# Minibinder variants against toluene tolerance protein

The binder covers a patch of toluene tolerance protein where helices, strands and loops meet, mixing hydrophobic side chains with charged and polar ones. It is a 75-residue minibinder that starts out facing this surface mainly with its second helix.

Target sequence: MALPLGAAAQQASGTVPGPAPQELIEESAQAMLEALDADREAYQKDAAKVRALVDRVLLPHFDTDYSAMLVLGKHWRTASPEQRKRFVEAFYQSLLSKYGAALASFTGENLTMLPFRGDLASGRATVRTEVTTSDGTRVPVNYSMRATQDGWKAWDVTIEGISYVKNFRTDFGAEIDQRGLDAVIERLESESGAAGEAGDAAAG

Starting binder: PSPLERGVNLMVEALEEKRDAAGKGSPDWLLLDLRIFQVKSLHLAGEKEILISLMERVAKRVKIDYTEIKRLVNQ

Predicted starting complex, target first:
């Protein structure tokens, strides 16, 4: 009796590999800091080195397909499989190009993990953190998490109540309505390719 | 460009100056970068009333001189 009941409960919770959401965010931040602290000046001088670090440490824990689907919103349904693949790749590479240098400056001293609250059984969770600005203001930074077959993954970041996914959806939605999806994908690809050295992934 | 668009451009330029003066990757830098993104997105979406309200609140918080921007967006 106890074994079947415990096995069912354990099976449900044990089907998501890897750390729980809070631990995942904390460990990812620590892994970034350890790598950066080992050779910070080199990372600040070499964007490719930062990209490799992000690809190894952060990217496996972000659901880039899911985020991109939400960003395209209604335009995802009408996009071809090739357009979807191109957008996902170009969008993510553009973000890395824009934020890579900022990630290389990450020190972690202003980051505080807040206690986790919620129920992991739903397959959704929010990891709450705070970052402290130079004037002492505590800014909420929350990570929207979902369970996947490959572990828990982040799909949105909300800073002071402002969702990146929602803002990107508004921005790309307007641009796609004006210029078409292909034009937007081509712009992102050009910015990612040309800006392998420096680029701006933000729309508009 | 319309007076609204000119006001938005001035606001974005002022926010960019503040962001670029902050340490890259710092909380200040990230928040300012998000504000720039939000202003541009609201303008592109045509959300004029929300946009003007946001710009005025943000200018007050980060100490941007809003006099000329206010004149332009209220035309």
């Amino acid at each position: 009796m106890a074994l079947p009941l415990g096995a069912a409960a354990q099976q449900a919770s044990g089907t998501v590999p890897g750390p729980a959401p809070q631990e995942l965010i904390e460990e990812s931040a620590q892994a970034m800091l350890e790598a950066l602290d080992a050779d910070r000046e080199a990372y600040q001088k070499d964007a490719a080195k930062v990209r490799a670090l992000v690809d190894r440490v952060l990217l496996p824990h972000f659901d880039t397909d899911y985020s991109a689907m939400l960003v395209l919103g209604k335009h995802w349904r009408t996009a071809s499989p090739e357009q979807r693949k191109r957008f996902v790749e170009a969008f993510y590479q553009s973000l890395l190009s824009k934020y890579g240098a900022a990630l290389a400056s990450f020190t972690g001293e202003n980051l505080t993990m807040l206690p986790f609250r919620g129920d992991l059984a739903s397959g959704r969770a929010t990891v709450r953190t705070e970052v402290t600005t130079s004037d002492g203001t505590r800014v909420p930074v929350n990570y929207s998490m979902r369970a996947t077959q490959d572990g828990w993954k982040a799909w949105d970041v909300t800073i002071e109540g402002i969702s990146y996914v929602k803002n990107f959806r508004t921005d790309f939605g307007a641009e796609i309505d004006q210029r078409g999806l292909d034009a937007v994908i081509e712009r992102l690809e050009s910015e990612s390719g040309a800006a392998g050295e420096a680029g701006d992934a933000a729309a508009g | 460009p319309s007076p609204l668009e000119r006001g938005v451009n001035l606001m974005v330029e002022a926010l960019e100056e503040k962001r670029d003066a902050a340490g890259k990757g710092s909380p200040d830098w990230l928040l300012l970068d998000l504000r720039i993104f939000q202003v541009k997105s609201l303008h592109l979406a045509g959300e004029k009333e929300i946009l003007i309200s946001l710009m005025e609140r943000v200018a007050k918080r980060v100490k941007i001189d809003y006099t000329e921007i206010k004149r332009l967006v209220n035309q």

All structures and binding outcomes here are computed, with no experiment behind them. Each candidate is made from and compared with the working design, the best so far. Mutations are always in the binder, and residues numbered above 75 are the target's.

1. Do L31A, R35K and F37Q compromise binding relative to the starting design? Yes, severely, by prediction. Originally, L31 rests against the target's E160, R35 forms a salt bridge with it, and F37 lies against N167, F168 and D171. The candidate cannot be placed reliably on the target. Losing two large hydrophobic side chains may be responsible, but no single mutation can be blamed.

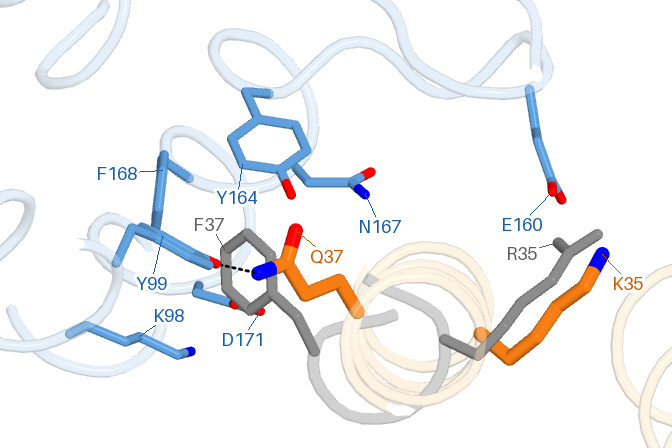
F37Q and R35K, with old side chains gray, new ones orange, and target residues including E160, N167 and F168 blue. The close-ups each come from a single predicted structure, whose polar contacts are dashed; the text goes by what most predictions agree on, which may be fewer bonds.

2. Could D33Q, F37R and L44S weaken the interaction? Yes, they likely weaken it greatly. D33 pairs with the target's K98 and hydrogen-bonds to Y99, F37 meets F168 and its neighbours, and L44 only grazes D171 and A174. With the acid and the aromatic ring both gone, no dependable binding arrangement emerges.

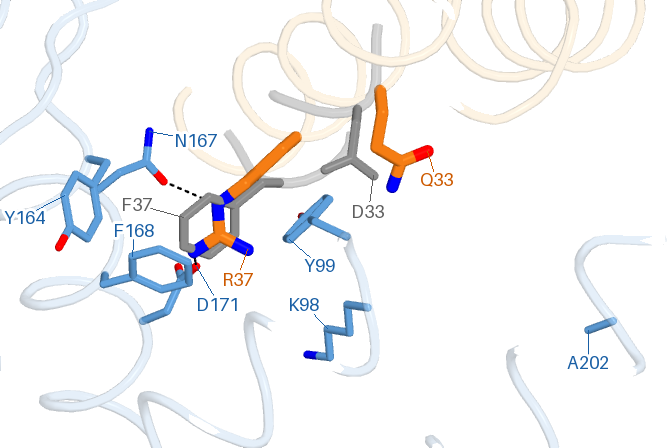
F37R and D33Q with target residues including K98, Y99, F168 and D171.

3. Do P27S, D28T and S41K give this binder better affinity? No, predicted affinity is far poorer. P27 sits against the target's N110 and V131 to T133, D28 hydrogen-bonds to S134, and S41 touches D171. The candidate's placement is too uncertain to show which change matters, and the starting binder remains the working design.

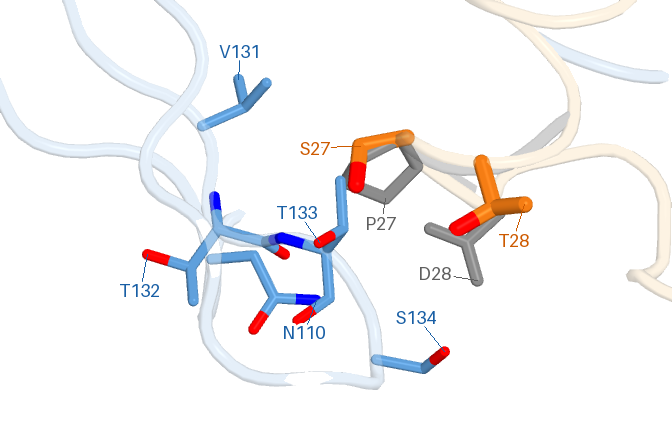
P27S and D28T laid onto the earlier pose, beside target N110 and V131 to S134.

4. Does the L54F candidate bind more tightly than the working design? Yes, much more tightly in the model. L54, in the binder's third helix, has no lasting target contact, whereas phenylalanine reaches I162. The larger ring plausibly helps cover this hydrophobic loop residue. Binder L30 and L31 also gain contacts with A102 and V139 respectively, and Q38 hydrogen-bonds to N167. L54F is carried forward.

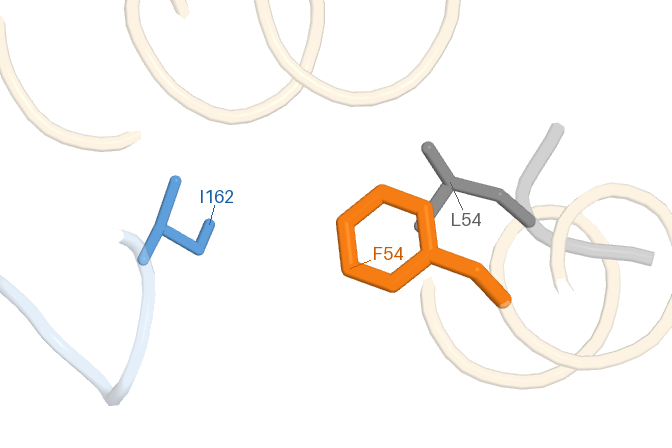
L54F beside target I162.

5. What does L30M do to binding? Nothing notable; predicted binding holds steady. Like leucine, methionine at this second-helix position lies against the target's Y99 and A102, and it also reaches L103. The binder shifts toward S105 and F106 while its L34 leaves I159 and I162, so gains and losses may cancel. L30 stays.

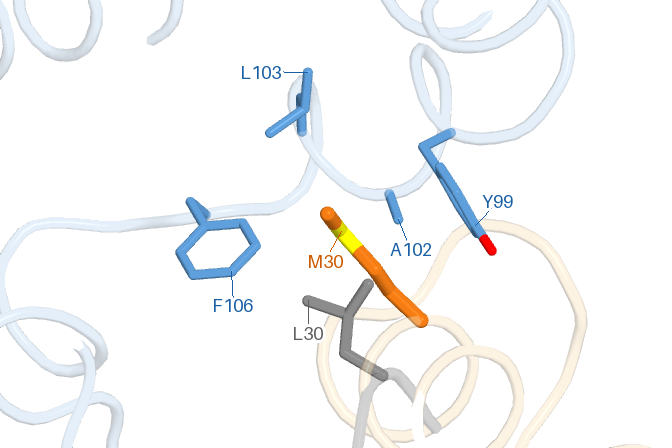
L30M among target Y99, A102, L103 and F106.

6. Will the target be bound less tightly after D33Y? Yes, far less tightly, according to the prediction. Tyrosine leans on the target's Y99 but gives up aspartate's salt bridge to K98. The binder also moves, and its L31 and L34 lose contacts. An aromatic contact seems a poor substitute for the charge pair, and D33 is retained.

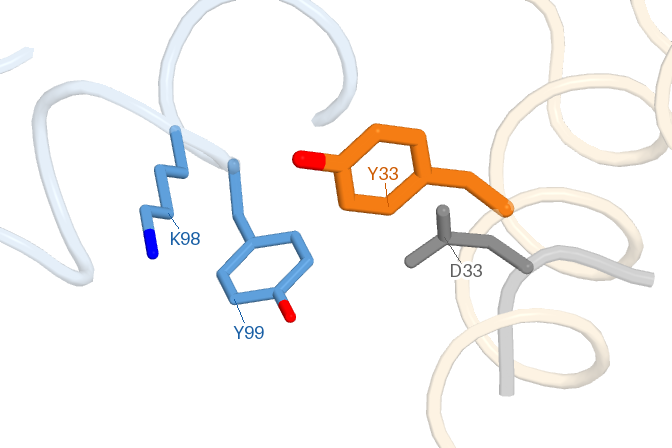
D33Y beside target K98 and Y99.

7. Does D28Y compromise binding relative to the working design? Yes, it is predicted to. Near the start of the second helix, D28 hydrogen-bonds to both the backbone and side chain of the target's S134. Tyrosine keeps the contact with T133 but makes neither bond, and the binder shifts. A short polar side chain probably suits this loop better, and D28 stays.

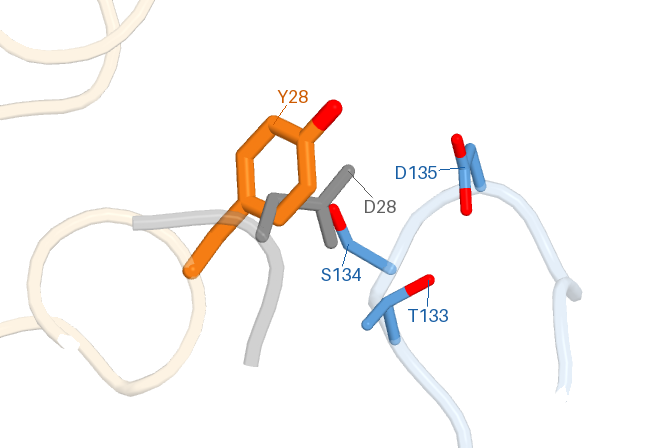
D28Y with target T133, S134 and D135.

8. Could F54W weaken the interaction? Yes, it likely does. Tryptophan touches the target's I162 just as phenylalanine does. Elsewhere, binder W29 and D33 gain contacts with Y99, while L44 loses T170. These changes do not clearly explain the decline. The working design keeps F54.

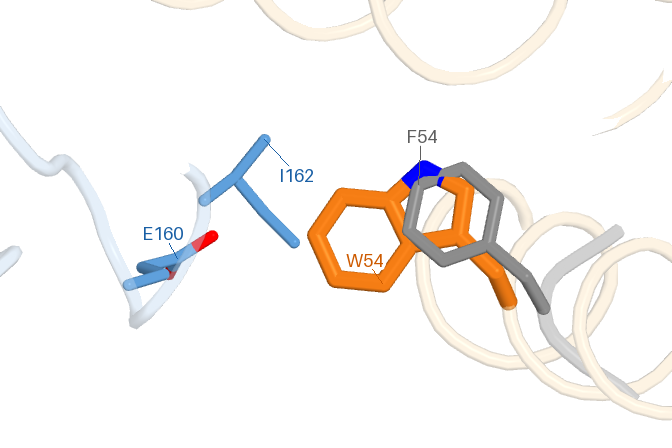
F54W next to target E160 and I162.

9. Does R35H give this binder better affinity? No, modelled affinity is poorer. Arginine forms a salt bridge with the target's E160, whereas the shorter, mostly neutral histidine only brushes I159 and E160. The binder shifts, and Q38 loses its hydrogen bond to N167. The cost may lie in giving up an interaction with little to replace it, and the mutation is dropped.

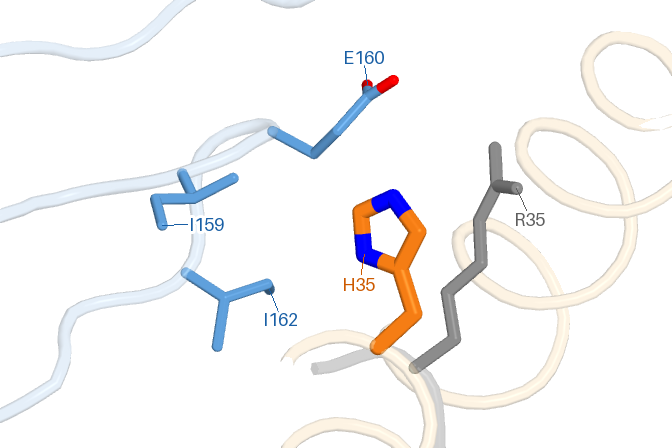
R35H with target I159, E160 and I162.

10. Does the P27V candidate bind more tightly than the working design? Yes, it is expected to. Proline rests on the target's V131 and T133; valine instead meets F106 and makes a backbone hydrogen bond to S105. Replacing proline frees a backbone NH, which may permit that bond. As the binder resettles, its G25 also bonds to S105, although L34 leaves I159 and I162. P27V joins L54F in the working design.

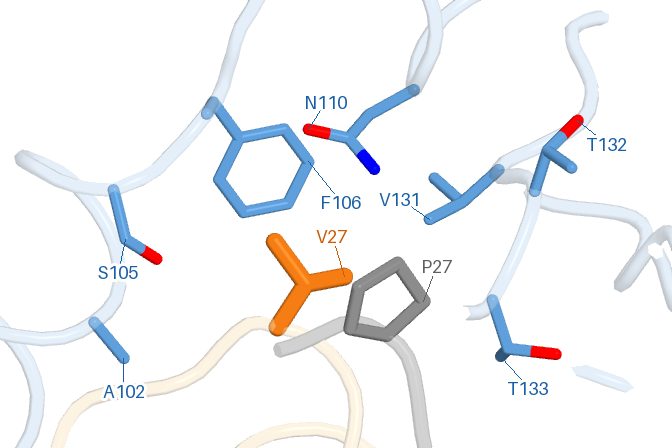
P27V with target residues including S105, F106, V131 and T133.

11. What does L42F do to binding? It weakens predicted binding. Leucine touches the target's I162 and N167, but phenylalanine keeps only I162. Nearby, binder L44 and A45 both lose T170, suggesting that the bulkier ring disturbs the seating of this end of the second helix. L42 is kept.

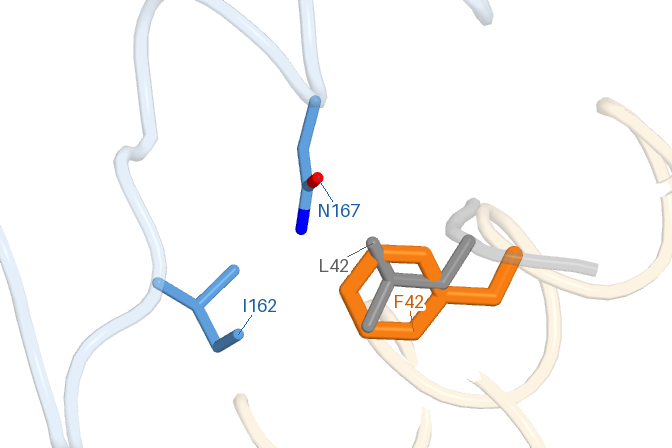
L42F beside target I162 and N167.

12. Will the target be bound less tightly after L44R? No, about equally tightly in the model. Leucine lies against T170 and D171 on a target helix, and arginine exchanges that packing for a salt bridge to D171. The trade appears even, so L44 remains.

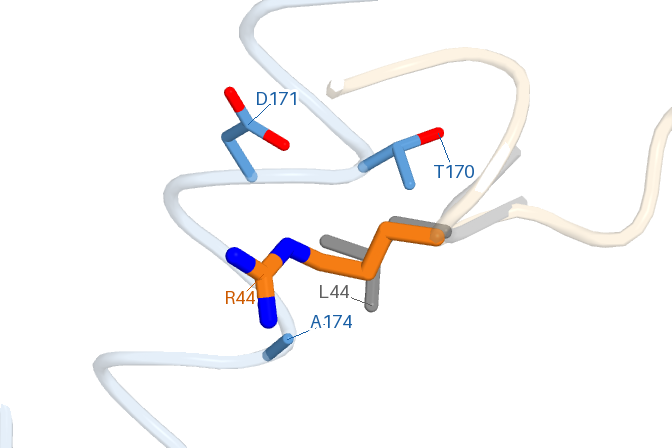
L44R with target T170, D171 and A174.

13. Do R35M, Q38A and S41A compromise binding relative to the working design? No, together they are a predicted improvement. Position 35 swaps its salt bridge with the target's E160 for hydrophobic contact with V139. Position 38 loses hydrogen bonds to I162 and N167 but still touches Y164, and position 41 loses its bond to D171 but still touches N167. Binder L34 regains I159, and R61 engages R138 and V139. Smaller, nonpolar side chains may let the helix sit more snugly, though their separate effects are unknown. All three are carried forward.

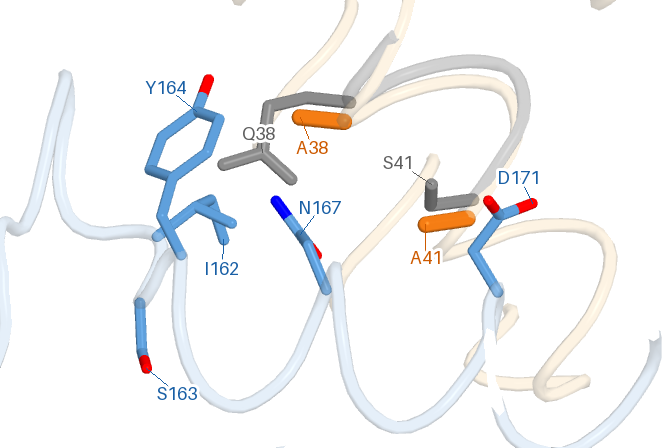
Q38A and S41A with target residues including I162, Y164, N167 and D171.

14. Could A45T weaken the interaction? Unlikely; it should stay similar. Alanine and threonine both touch the target's T170, and the added hydroxyl finds no hydrogen bond across the interface. A new contact between binder R57 and E160 brings no evident benefit, and A45 stays.

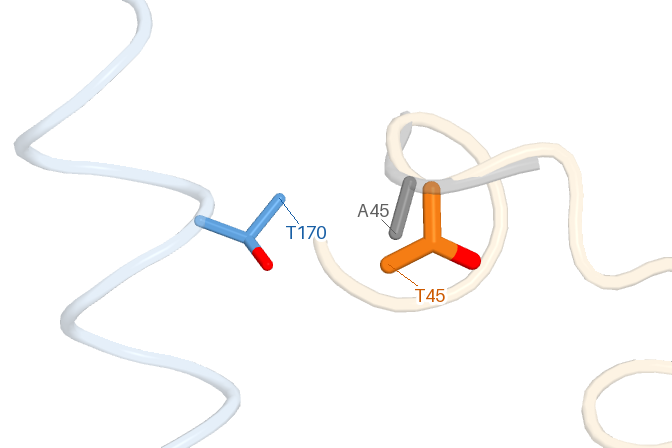
A45T beside target T170.

15. Does L34R give this binder better affinity? No, computed affinity is much poorer. Leucine nestles among the target's Y99, I159 and Y164, with a backbone hydrogen bond to Y164. Arginine loses that bond and the Y99 contact, while binder A38 parts from Y164. Placing a charge in such hydrophobic surroundings is probably costly. L34 is retained.

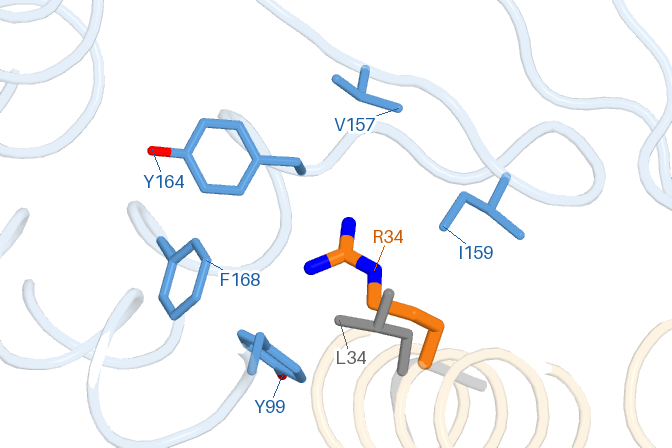
L34R among target Y99, V157, I159, Y164 and F168.

16. Does the K63L candidate bind more tightly than the working design? No, about as tightly, by prediction. From a binder loop, K63 pairs with the target's D135 and hydrogen-bonds to T137, while leucine makes no persistent contact. Such polar links may be worth little where water competes for them. The working design is unchanged.

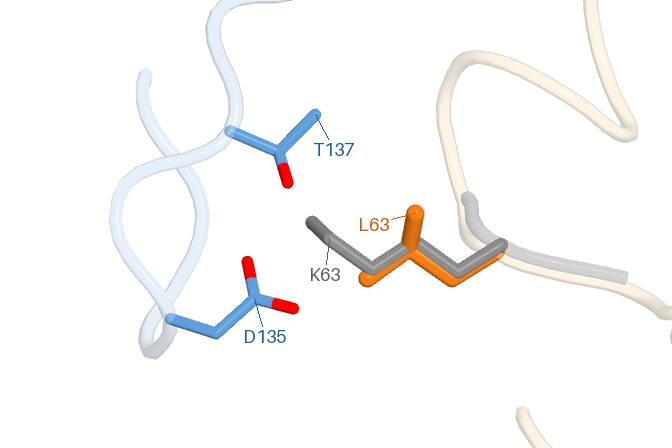
K63L with target D135 and T137.

The best design overall carries P27V, R35M, Q38A, S41A and L54F. Its interface is modelled with confidence, and it is predicted to bind far better than the start.

Final binder: PSPLERGVNLMVEALEEKRDAAGKGSVDWLLLDLMIFAVKALHLAGEKEILISFMERVAKRVKIDYTEIKRLVNQ

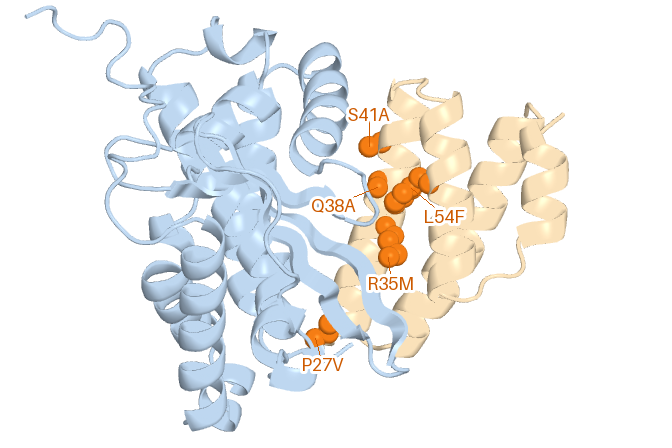
The final complex, with the target pale blue, the binder pale orange, and side chains that differ from the start as orange spheres.

For this target, the predictions favor a largely hydrophobic face on the binder's second helix. L34 sits among the target's Y99, I159 and Y164, and F37 lies against F168, although F37 is only ever changed alongside other residues. V27 is preferred to proline near S105 and F106, and M35, A38 and A41 are favored as a group over their polar counterparts. On the third helix, position 54 does better against I162 with phenylalanine than with leucine or tryptophan.

The predictions also favor two short acidic side chains, D28 for the target's S134 and D33 for K98. They tolerate the single mutations tried at binder positions 30, 44, 45 and 63. They argue against tyrosine in place of either aspartate, arginine at 34, histidine at 35 and phenylalanine at 42.